# Mutational analysis of a minibinder against a TetR family regulator

The target is a TetR family transcriptional regulator from Pseudomonadota.

Target sequence: MQLDITDFPLVWMRRDGAAGSHDDALFAQFEALLARQQAFVILSEDGLDEDGHAHPQEERKRAVLWMKRHKAALRAYIQGMVLVEPSAAKRLAGKAFAVMFGQFWGYPLHFGTSRDDALDIAQHLLRAWLPPQLPSGNTAMHQ

Starting binder sequence: DDEDEDEEEELKRLLKLMLRAVRKLIREIRKEGRSVEVEFNPKALVSFARLFVDMMGFDPDAAERLIKKFAKRLKELKEEQ

Predicted complex (target, then binder):
């Protein structure tokens, strides 16, 4: 799994299907994003399906511990995660799941009907965010 | 050490929260005169629950009993008036 930051603050999470993907590389990418101290949104087109080869349980536990350790920063800068899900039945089920997801991770989960819909959702989430502070003497970043 | 029991209790709590959200959604579908049979898919919700078990780092085999119970509750909710 890899983060595509080409269109930051839109951050696409993609499965790269390469054997030997490393969670340490993903954690380092997330840490670099958090160090920017800027709001971003995570988007994914991969849907609900997992590949047939689950990660070892120790790797999953490490991921959960990493996320809990960084929970405050993740909540401060991740404005949401938006999954592209064309199936209306899965989006409806996803609404119920999103309640659980938000309680656990502290940032919202949304489902877009298409890539374009997901981008619209992400842009709305980003427009609502205000930076924790403004640099003194520079006002060019205003609307 | 009973850390696995704490995770099991958290999973139980989160699945109950999800069931509450599902009940609300079903109620809204019926209020609008829409068909729960057509629009509501318990299999998708079970898949979400299994995904969440994976995201929590919880052993899927250890969680299987709770997921089966959750699936049964979803079927019951779908069949209510």
């Amino acid at each position: 799994m890899q983060l595509d930051i080409t269109d930051f603050p839109l951050v696409w999470m993609r499965r790269d299907g390469a054997a030997g993907s490393h969670d340490d590389a993903l954690f380092a990418q997330f840490e670099a994003l958090l160090a920017r101290q800027q709001a971003f949104v995570i988007l994914s087109e991969d849907g609900l399906d997992e590949d047939g080869h689950a990660h070892p349980q120790e790797e999953r536990k490490r991921a959960v511990l990493w996320m809990k350790r960084h929970k405050a920063a993740l909540r401060a800068y991740i404005q949401g995660m938006v999954l592209v899900e064309p199936s209306a039945a899965k989006r409806l089920a996803g609404k119920a799941f999103a309640v659980m997801f938000g309680q656990f991770w502290g940032y919202p989960l949304h489902f877009g009907t298409s890539r374009d819909d997901a981008l619209d959702i992400a842009q709305h989430l980003l427009r609502a965010w205000l930076p924790p502070q403004l640099p003194s003497g520079n006002t060019a970043m205003h609307q | 050490d009973d850390e696995d029991e704490d995770e099991e209790e958290e999973l139980k709590r989160l699945l109950k929260l999800m069931l509450r959200a599902v009940r609300k959604l079903i109620r809204e579908i019926r209020k609008e005169g829409r068909s729960v049979e057509v629009e509501f898919n318990p299999k998708a919700l079970v898949s979400f629950a299994r995904l969440f078990v994976d995201m929590m780092g919880f052993d899927p085999d250890a969680a299987e009993r709770l997921i089966k119970k959750f699936a049964k509750r979803l079927k019951e909710l779908k069949e209510e008036q």

All structures and binding effects described here are computed rather than measured.

## Helix 2 and the region around target Arg60

The predicted outcome of D54R, made in the starting design, is a gain in binding. Binder Asp54, on helix 2, forms a salt bridge with target Arg60. Arginine gives up that bridge but still rests against Arg60, and binder Leu51 gains contact with target Asp49. The acidic target loop containing Asp49 may favor a positive charge nearby. This variant becomes the baseline.

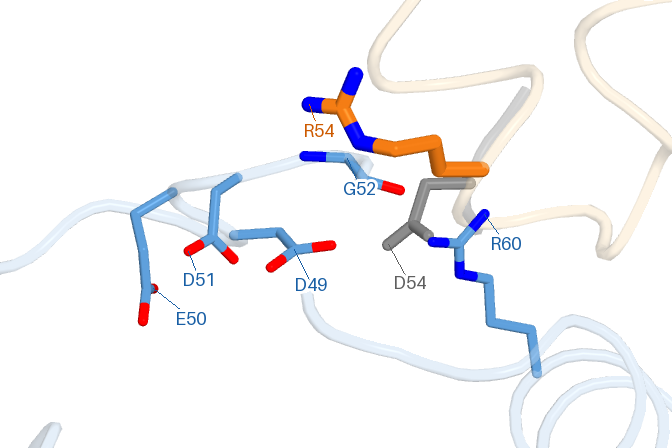
D54R near target Asp49, Asp51 and Arg60, with the old side chain in gray, the new one in orange and target residues in blue. Throughout, dashed lines are the polar contacts of just the one model drawn; the text goes by what most predictions agree on, which may be fewer bonds.

Relative to the baseline, R54W is predicted to bind worse. Tryptophan keeps the contact with target Arg60 and hydrogen-bonds to target His55, but the backbone of binder Gly57 loses its hydrogen bond to target Gln57. The new contacts apparently do not repay the loss of this bond and the positive charge, and Arg54 stays.

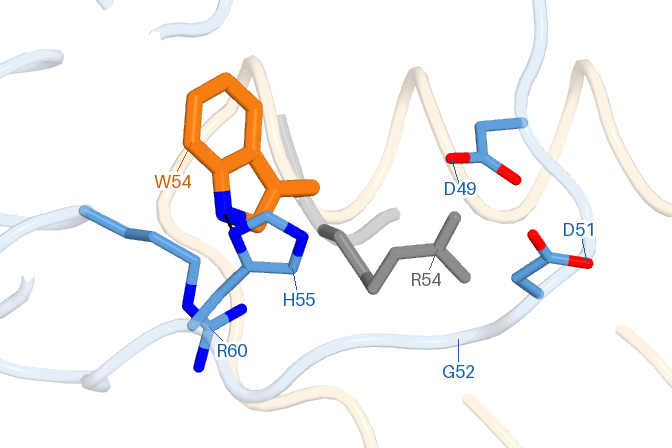
R54W beside target His55 and Arg60.

The combination of M18W, F48Y and R54E appears highly unfavorable to predicted binding. Binder Tyr48 gains a hydrogen bond to the backbone of target Lys90, but Trp18 loses target Ala96, and Glu54 only grazes target Arg60. On helix 1, binder Leu17 and Leu25 also shed contacts. The loss cannot be assigned to one mutation, and none is kept.

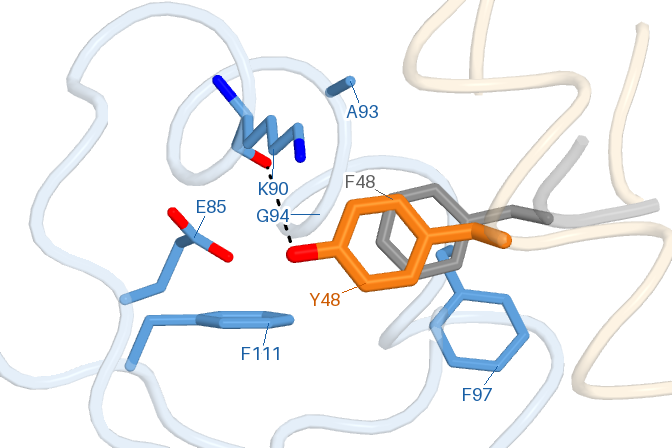
F48Y among target Lys90, Ala93, Gly94, Phe97 and Phe111.

## The target helix from Ala89 to Trp105

In a word, the prediction for M56A is better. At the end of binder helix 2, methionine and alanine both touch target Phe104. With alanine, binder Arg54 leaves target Arg60 for a salt bridge with Asp51, while binder Met55 loses target Phe101. A small side chain may let the helix settle more comfortably, and Ala56 enters the baseline.

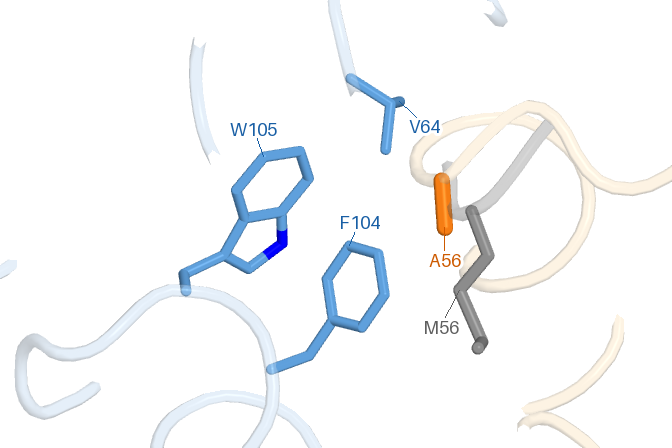
M56A beside target Val64, Phe104 and Trp105.

The computed outcome of E10D is a loss of binding. In the baseline, binder Glu10 on helix 1 pairs with target Lys68 and lies against Phe104. Aspartate has the same charge but holds no lasting contact, probably because it is shorter. The bridge from binder Arg54 to target Asp51 also disappears, and Glu10 is retained.

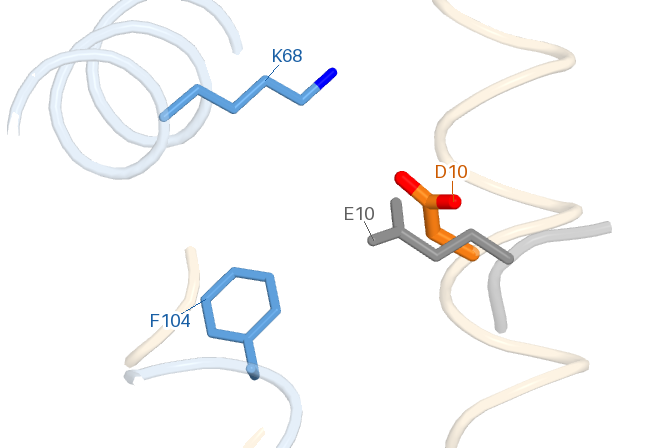
E10D with target Lys68 and Phe104.

Against the baseline, the variant carrying M18F, A44Y and F48Y is predicted to bind better. Binder Phe18 preserves the methionine's contacts with target Ala96, Phe97 and Met100. Binder Tyr44 reaches target Ala89 and Lys90, where alanine only brushed Ala93. Binder Tyr48 keeps the ring's packing and adds a hydrogen bond to the backbone of target Lys90.

All three mutations are carried forward, with their separate contributions unresolved. F48Y also belongs to the earlier, much poorer combination, which suggests that its partners there were responsible.

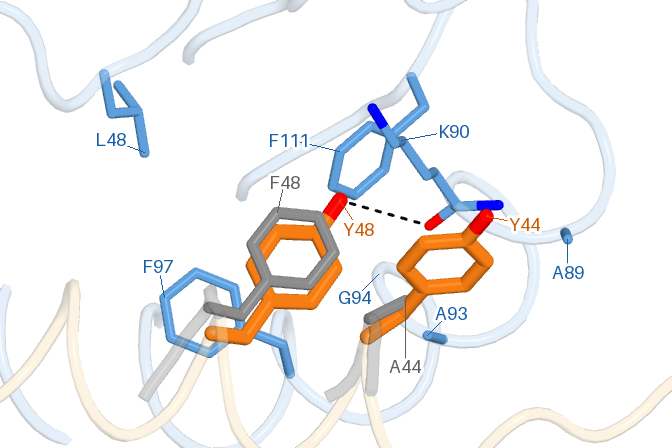
F48Y and A44Y against target Ala89, Lys90, Ala93, Phe97 and Phe111.

Placed in the baseline, F52D seems strongly unfavorable to modelled binding and is dropped. Binder Phe52, on helix 2, sits against target Phe97, Met100 and Phe104. Aspartate loses Phe104, and binder Leu17 leaves target Val99 and Gln103. The likely cost is that of burying a charge in a hydrophobic patch.

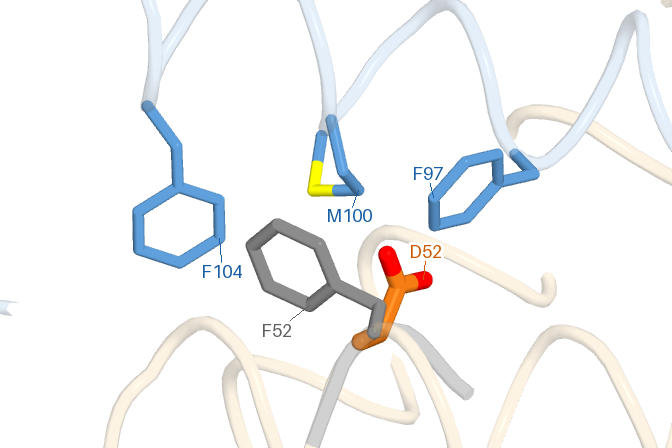
F52D facing target Phe97, Met100 and Phe104.

The predicted effect of Y44D is best summed up as neutral. Aspartate at this helix 2 position keeps contact with target Lys90 and gives up Ala89. The tyrosine ring therefore seems dispensable, although it remains in the baseline.

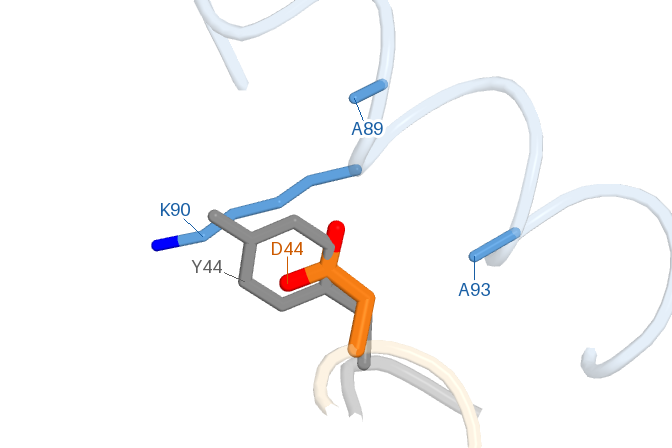
Y44D near target Ala89, Lys90 and Ala93.

The expected result of A56K is weaker binding. Lysine still touches target Phe104, but binder Glu7, Glu10 and Arg54 lose their current salt bridges to target Lys61, Lys68 and Asp49, respectively. As with methionine, a long side chain may disturb the fit, and Ala56 stays.

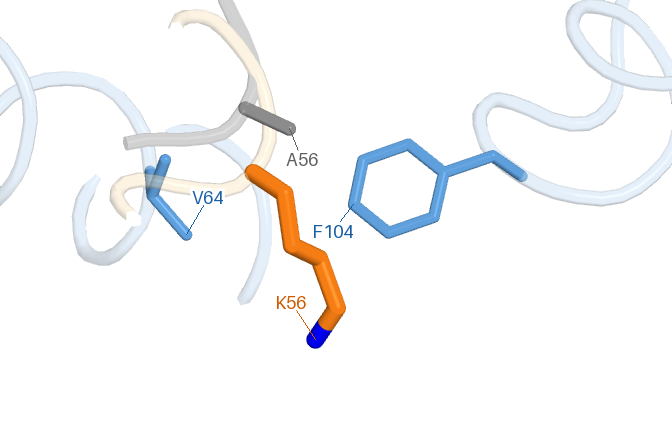
A56K with target Val64 and Phe104.

## The target's Leu48 loop and neighboring aromatics

Compared with the baseline, M55Q is predicted to be equivalent. Binder Met55, on helix 2, contacts target Leu48 and Trp105. Glutamine loses Trp105 but stays against Leu48 and hydrogen-bonds to its backbone. The polar contact may offset the lost packing, and the mutation is not adopted.

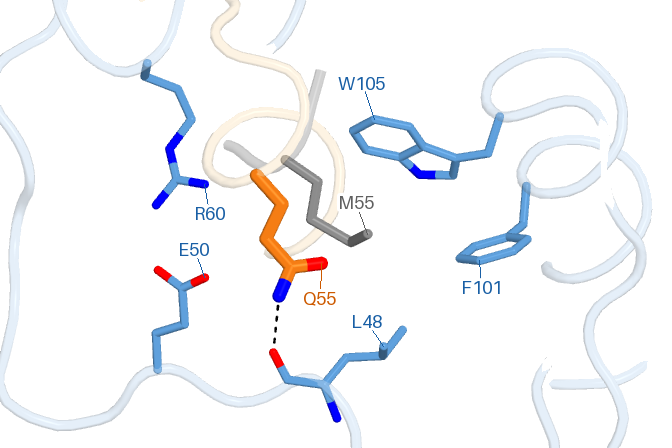
M55Q near target Leu48 and Trp105.

Together, F18W and E28S appear unfavorable to predicted binding, and neither is kept. On helix 1, binder Trp18 touches target Ala96 and Met100 but loses Phe97, while binder position 28 has no stable contact before or after. Both variants containing Trp18 fare poorly, suggesting that the indole is too bulky, though neither isolates it.

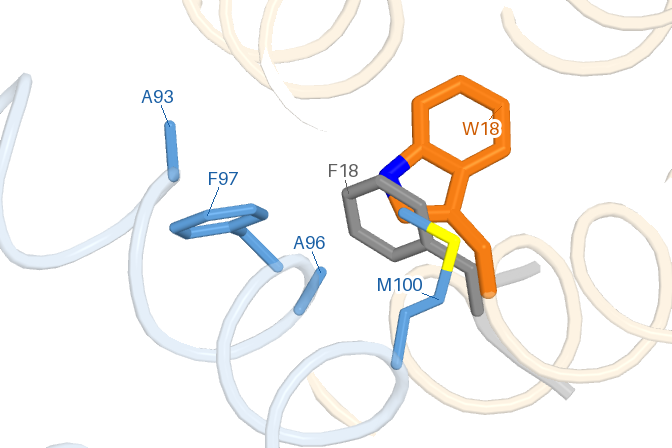
F18W against target Ala96, Phe97 and Met100.

In short, L51S is neutral for computed binding. Binder Leu51, on helix 2, lies against target Leu48 and Asp49, whereas serine hydrogen-bonds to Asp49. The salt bridges of binder Glu7 and Glu10 disappear without a net penalty, so they are probably not essential. The baseline keeps Leu51.

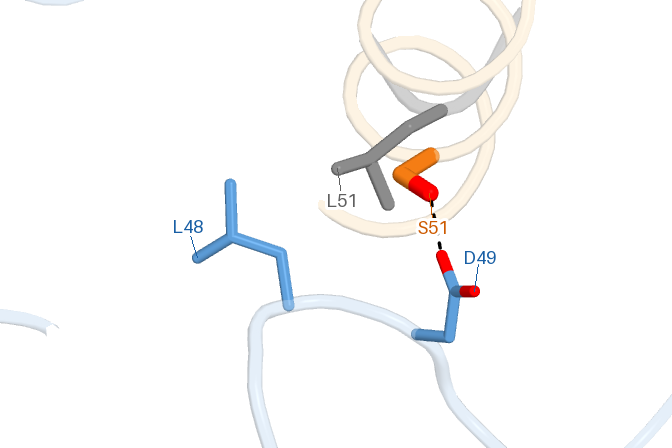
L51S beside target Leu48 and Asp49.

The outcome of E10R with M55H is no real change in predicted binding. Binder Arg10 trades the bridge to target Lys68 for contact with Phe104, and binder His55 only skims target Met67 and Trp105. A new salt bridge between binder Asp59 and target Arg60 may help offset others that are lost. Reach may matter more than charge at position 10, but neither mutation is carried forward.

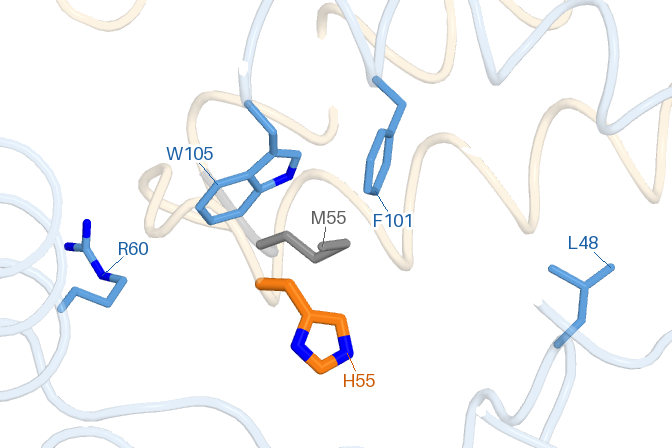
M55H among target Leu48, Arg60, Phe101 and Trp105.

Set against the baseline, the variant with Y48W, F52I and A56R is predicted to be far worse. Binder Trp48 reaches target Leu83 but lacks the hydrogen bond to Lys90. Binder Ile52 retains only target Phe97, losing Met100 and Phe104, and binder Arg56 also leaves Phe104. Eroded packing along helix 2 plausibly explains the result, and all three are discarded.

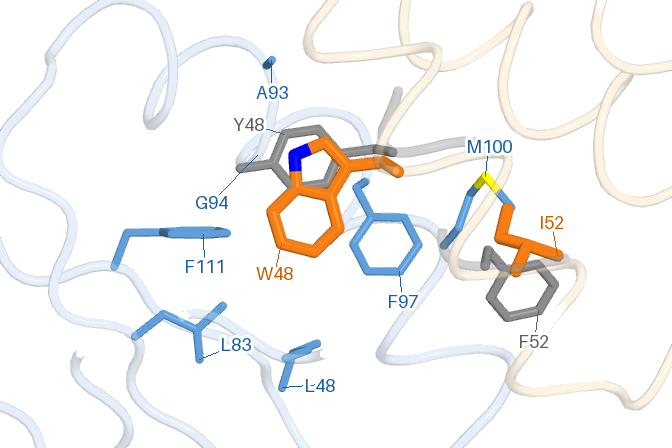
Y48W and F52I with target Leu83, Phe97, Met100 and Phe111.

Introducing R34I, F52W and R54M seems unfavorable to modelled binding. Binder Trp52 keeps the same target partners as phenylalanine, while Ile34, in a binder loop, loses a marginal contact with target Leu92. Binder Met54 touches target Glu50 in place of the salt bridge to Asp49. Either the lost charge or the larger ring could be responsible, and the baseline is unchanged.

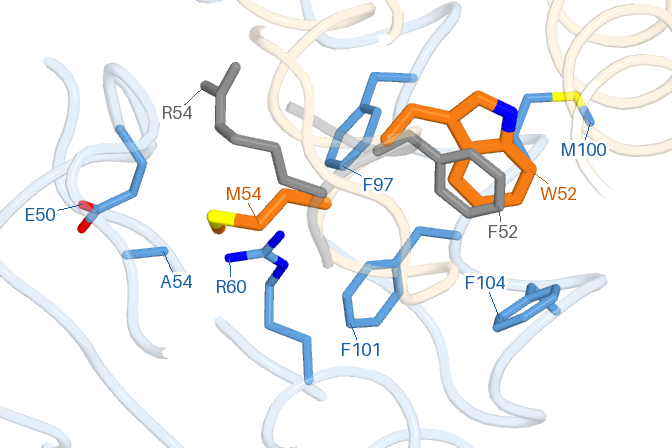
F52W and R54M near target Glu50, Arg60, Phe97, Met100 and Phe104.

The one-word prediction for A56V is worse. Valine keeps target Phe104 and adds Trp105, while binder Glu7 loses its bridge to target Lys61. Alanine outperforms methionine, lysine and valine alike, which points to limited room; valine's branching is also less suited to a helix. Ala56 is retained.

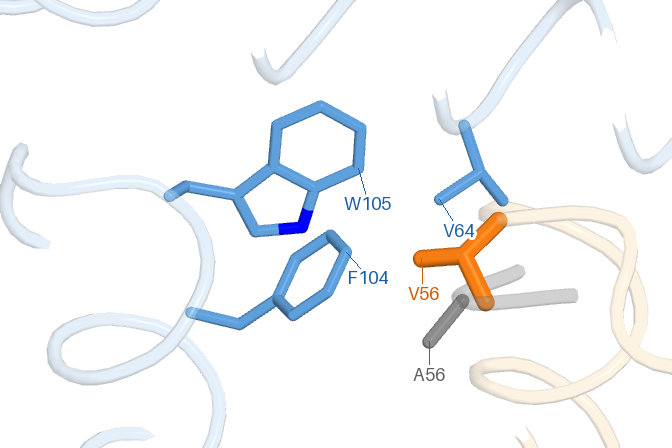
A56V beside target Val64, Phe104 and Trp105.

## The rim of the interface

The predicted outcome of E7V with E28K, both on helix 1, is a loss of binding. Binder Val7 cannot form the salt bridge to target Lys61, and position 28 still makes no lasting contact. Other variants lose this bridge without penalty, so the contacts do not fully explain the result. Neither mutation is kept.

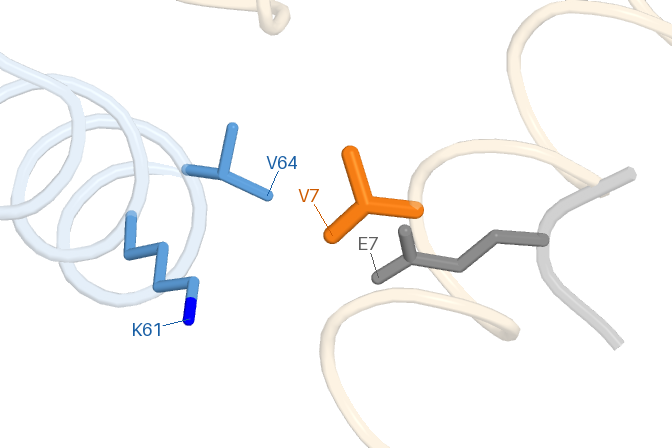
E7V with target Lys61 and Val64.

Relative to the baseline, E39R with L51F is computed to bind worse. Arg39, in a binder loop, makes fuller contact with target Leu92, while binder Phe51 keeps target Leu48 but loses Asp49. Binder Arg54 and Met55 also lose their contacts with that target loop, so the ring may be crowding its neighbors. The pair is set aside.

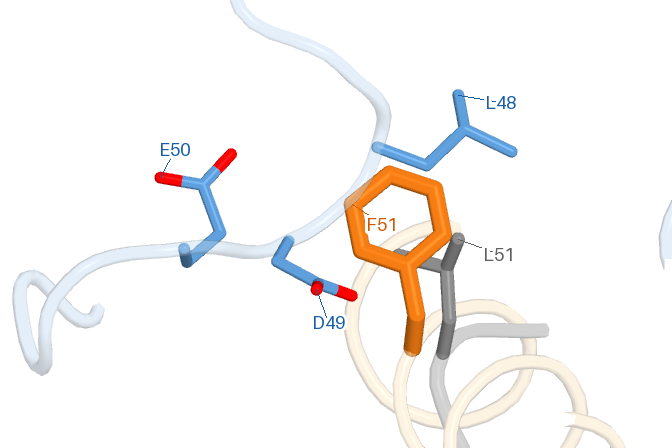
L51F beside target Leu48, Asp49 and Glu50.

Placed together in the baseline, G57Y and D59P appear favorable to predicted binding. Both lie in the binder loop after helix 2, where the original residues make only glancing contacts. Binder Tyr57 lies against target Asp23, Phe27, His55, Arg60, Ala63 and Met67, with a hydrogen bond to Asp23 and a backbone hydrogen bond to Arg60. Binder Pro59 rests on target Arg60 and may stiffen the loop.

Binder Asp4 and Glu7 now pair with target Arg60 as well, while the bridges to target Lys61 and Lys68 are lost. The tyrosine's new contacts offer a plausible explanation, but the two mutations are not tested separately. Both are kept.

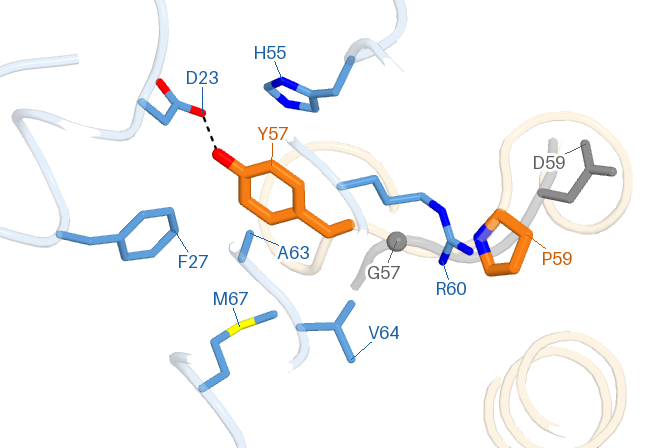
G57Y and D59P among target Asp23, Phe27, His55, Arg60, Ala63 and Met67.

## The interface as a whole

The best design carries M18F, A44Y, F48Y, D54R, M56A, G57Y and D59P. It is predicted to bind far better than the starting design, and its interface is modelled with confidence.

Final binder sequence: DDEDEDEEEELKRLLKLFLRAVRKLIREIRKEGRSVEVEFNPKYLVSYARLFVRMAYFPPDAAERLIKKFAKRLKELKEEQ

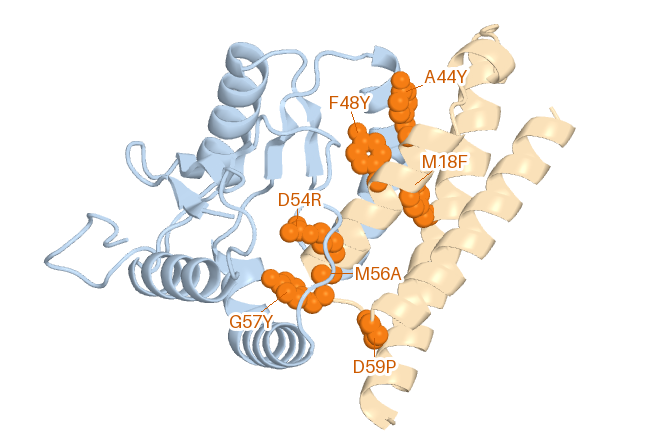
The final complex, with the target in pale blue, the binder in pale orange and side chains that differ from the start as orange spheres.

The predictions favor a binder that covers the hydrophobic target surface formed by Ala93, Ala96, Phe97, Met100 and Phe104. Binder Phe18, Tyr48 and Phe52 supply the aromatic core, supported by Leu14, Leu17, Ala21, Leu25 and Leu45, and Tyr48 adds a hydrogen bond to the target backbone. Beside this core, they favor arginine at binder position 54, a side chain as small as alanine at 56, and the pairing of Tyr57 and Pro59 around target Arg60.

Binder positions 44, 51 and 55 each accept a polar residue with little predicted change, and position 10 seems to prefer a long side chain. The predictions argue against aspartate at 52, larger residues at 56 and tryptophan at 54. Tryptophan at 18, 48 or 52 also looks unpromising, although that evidence comes only from combined mutations.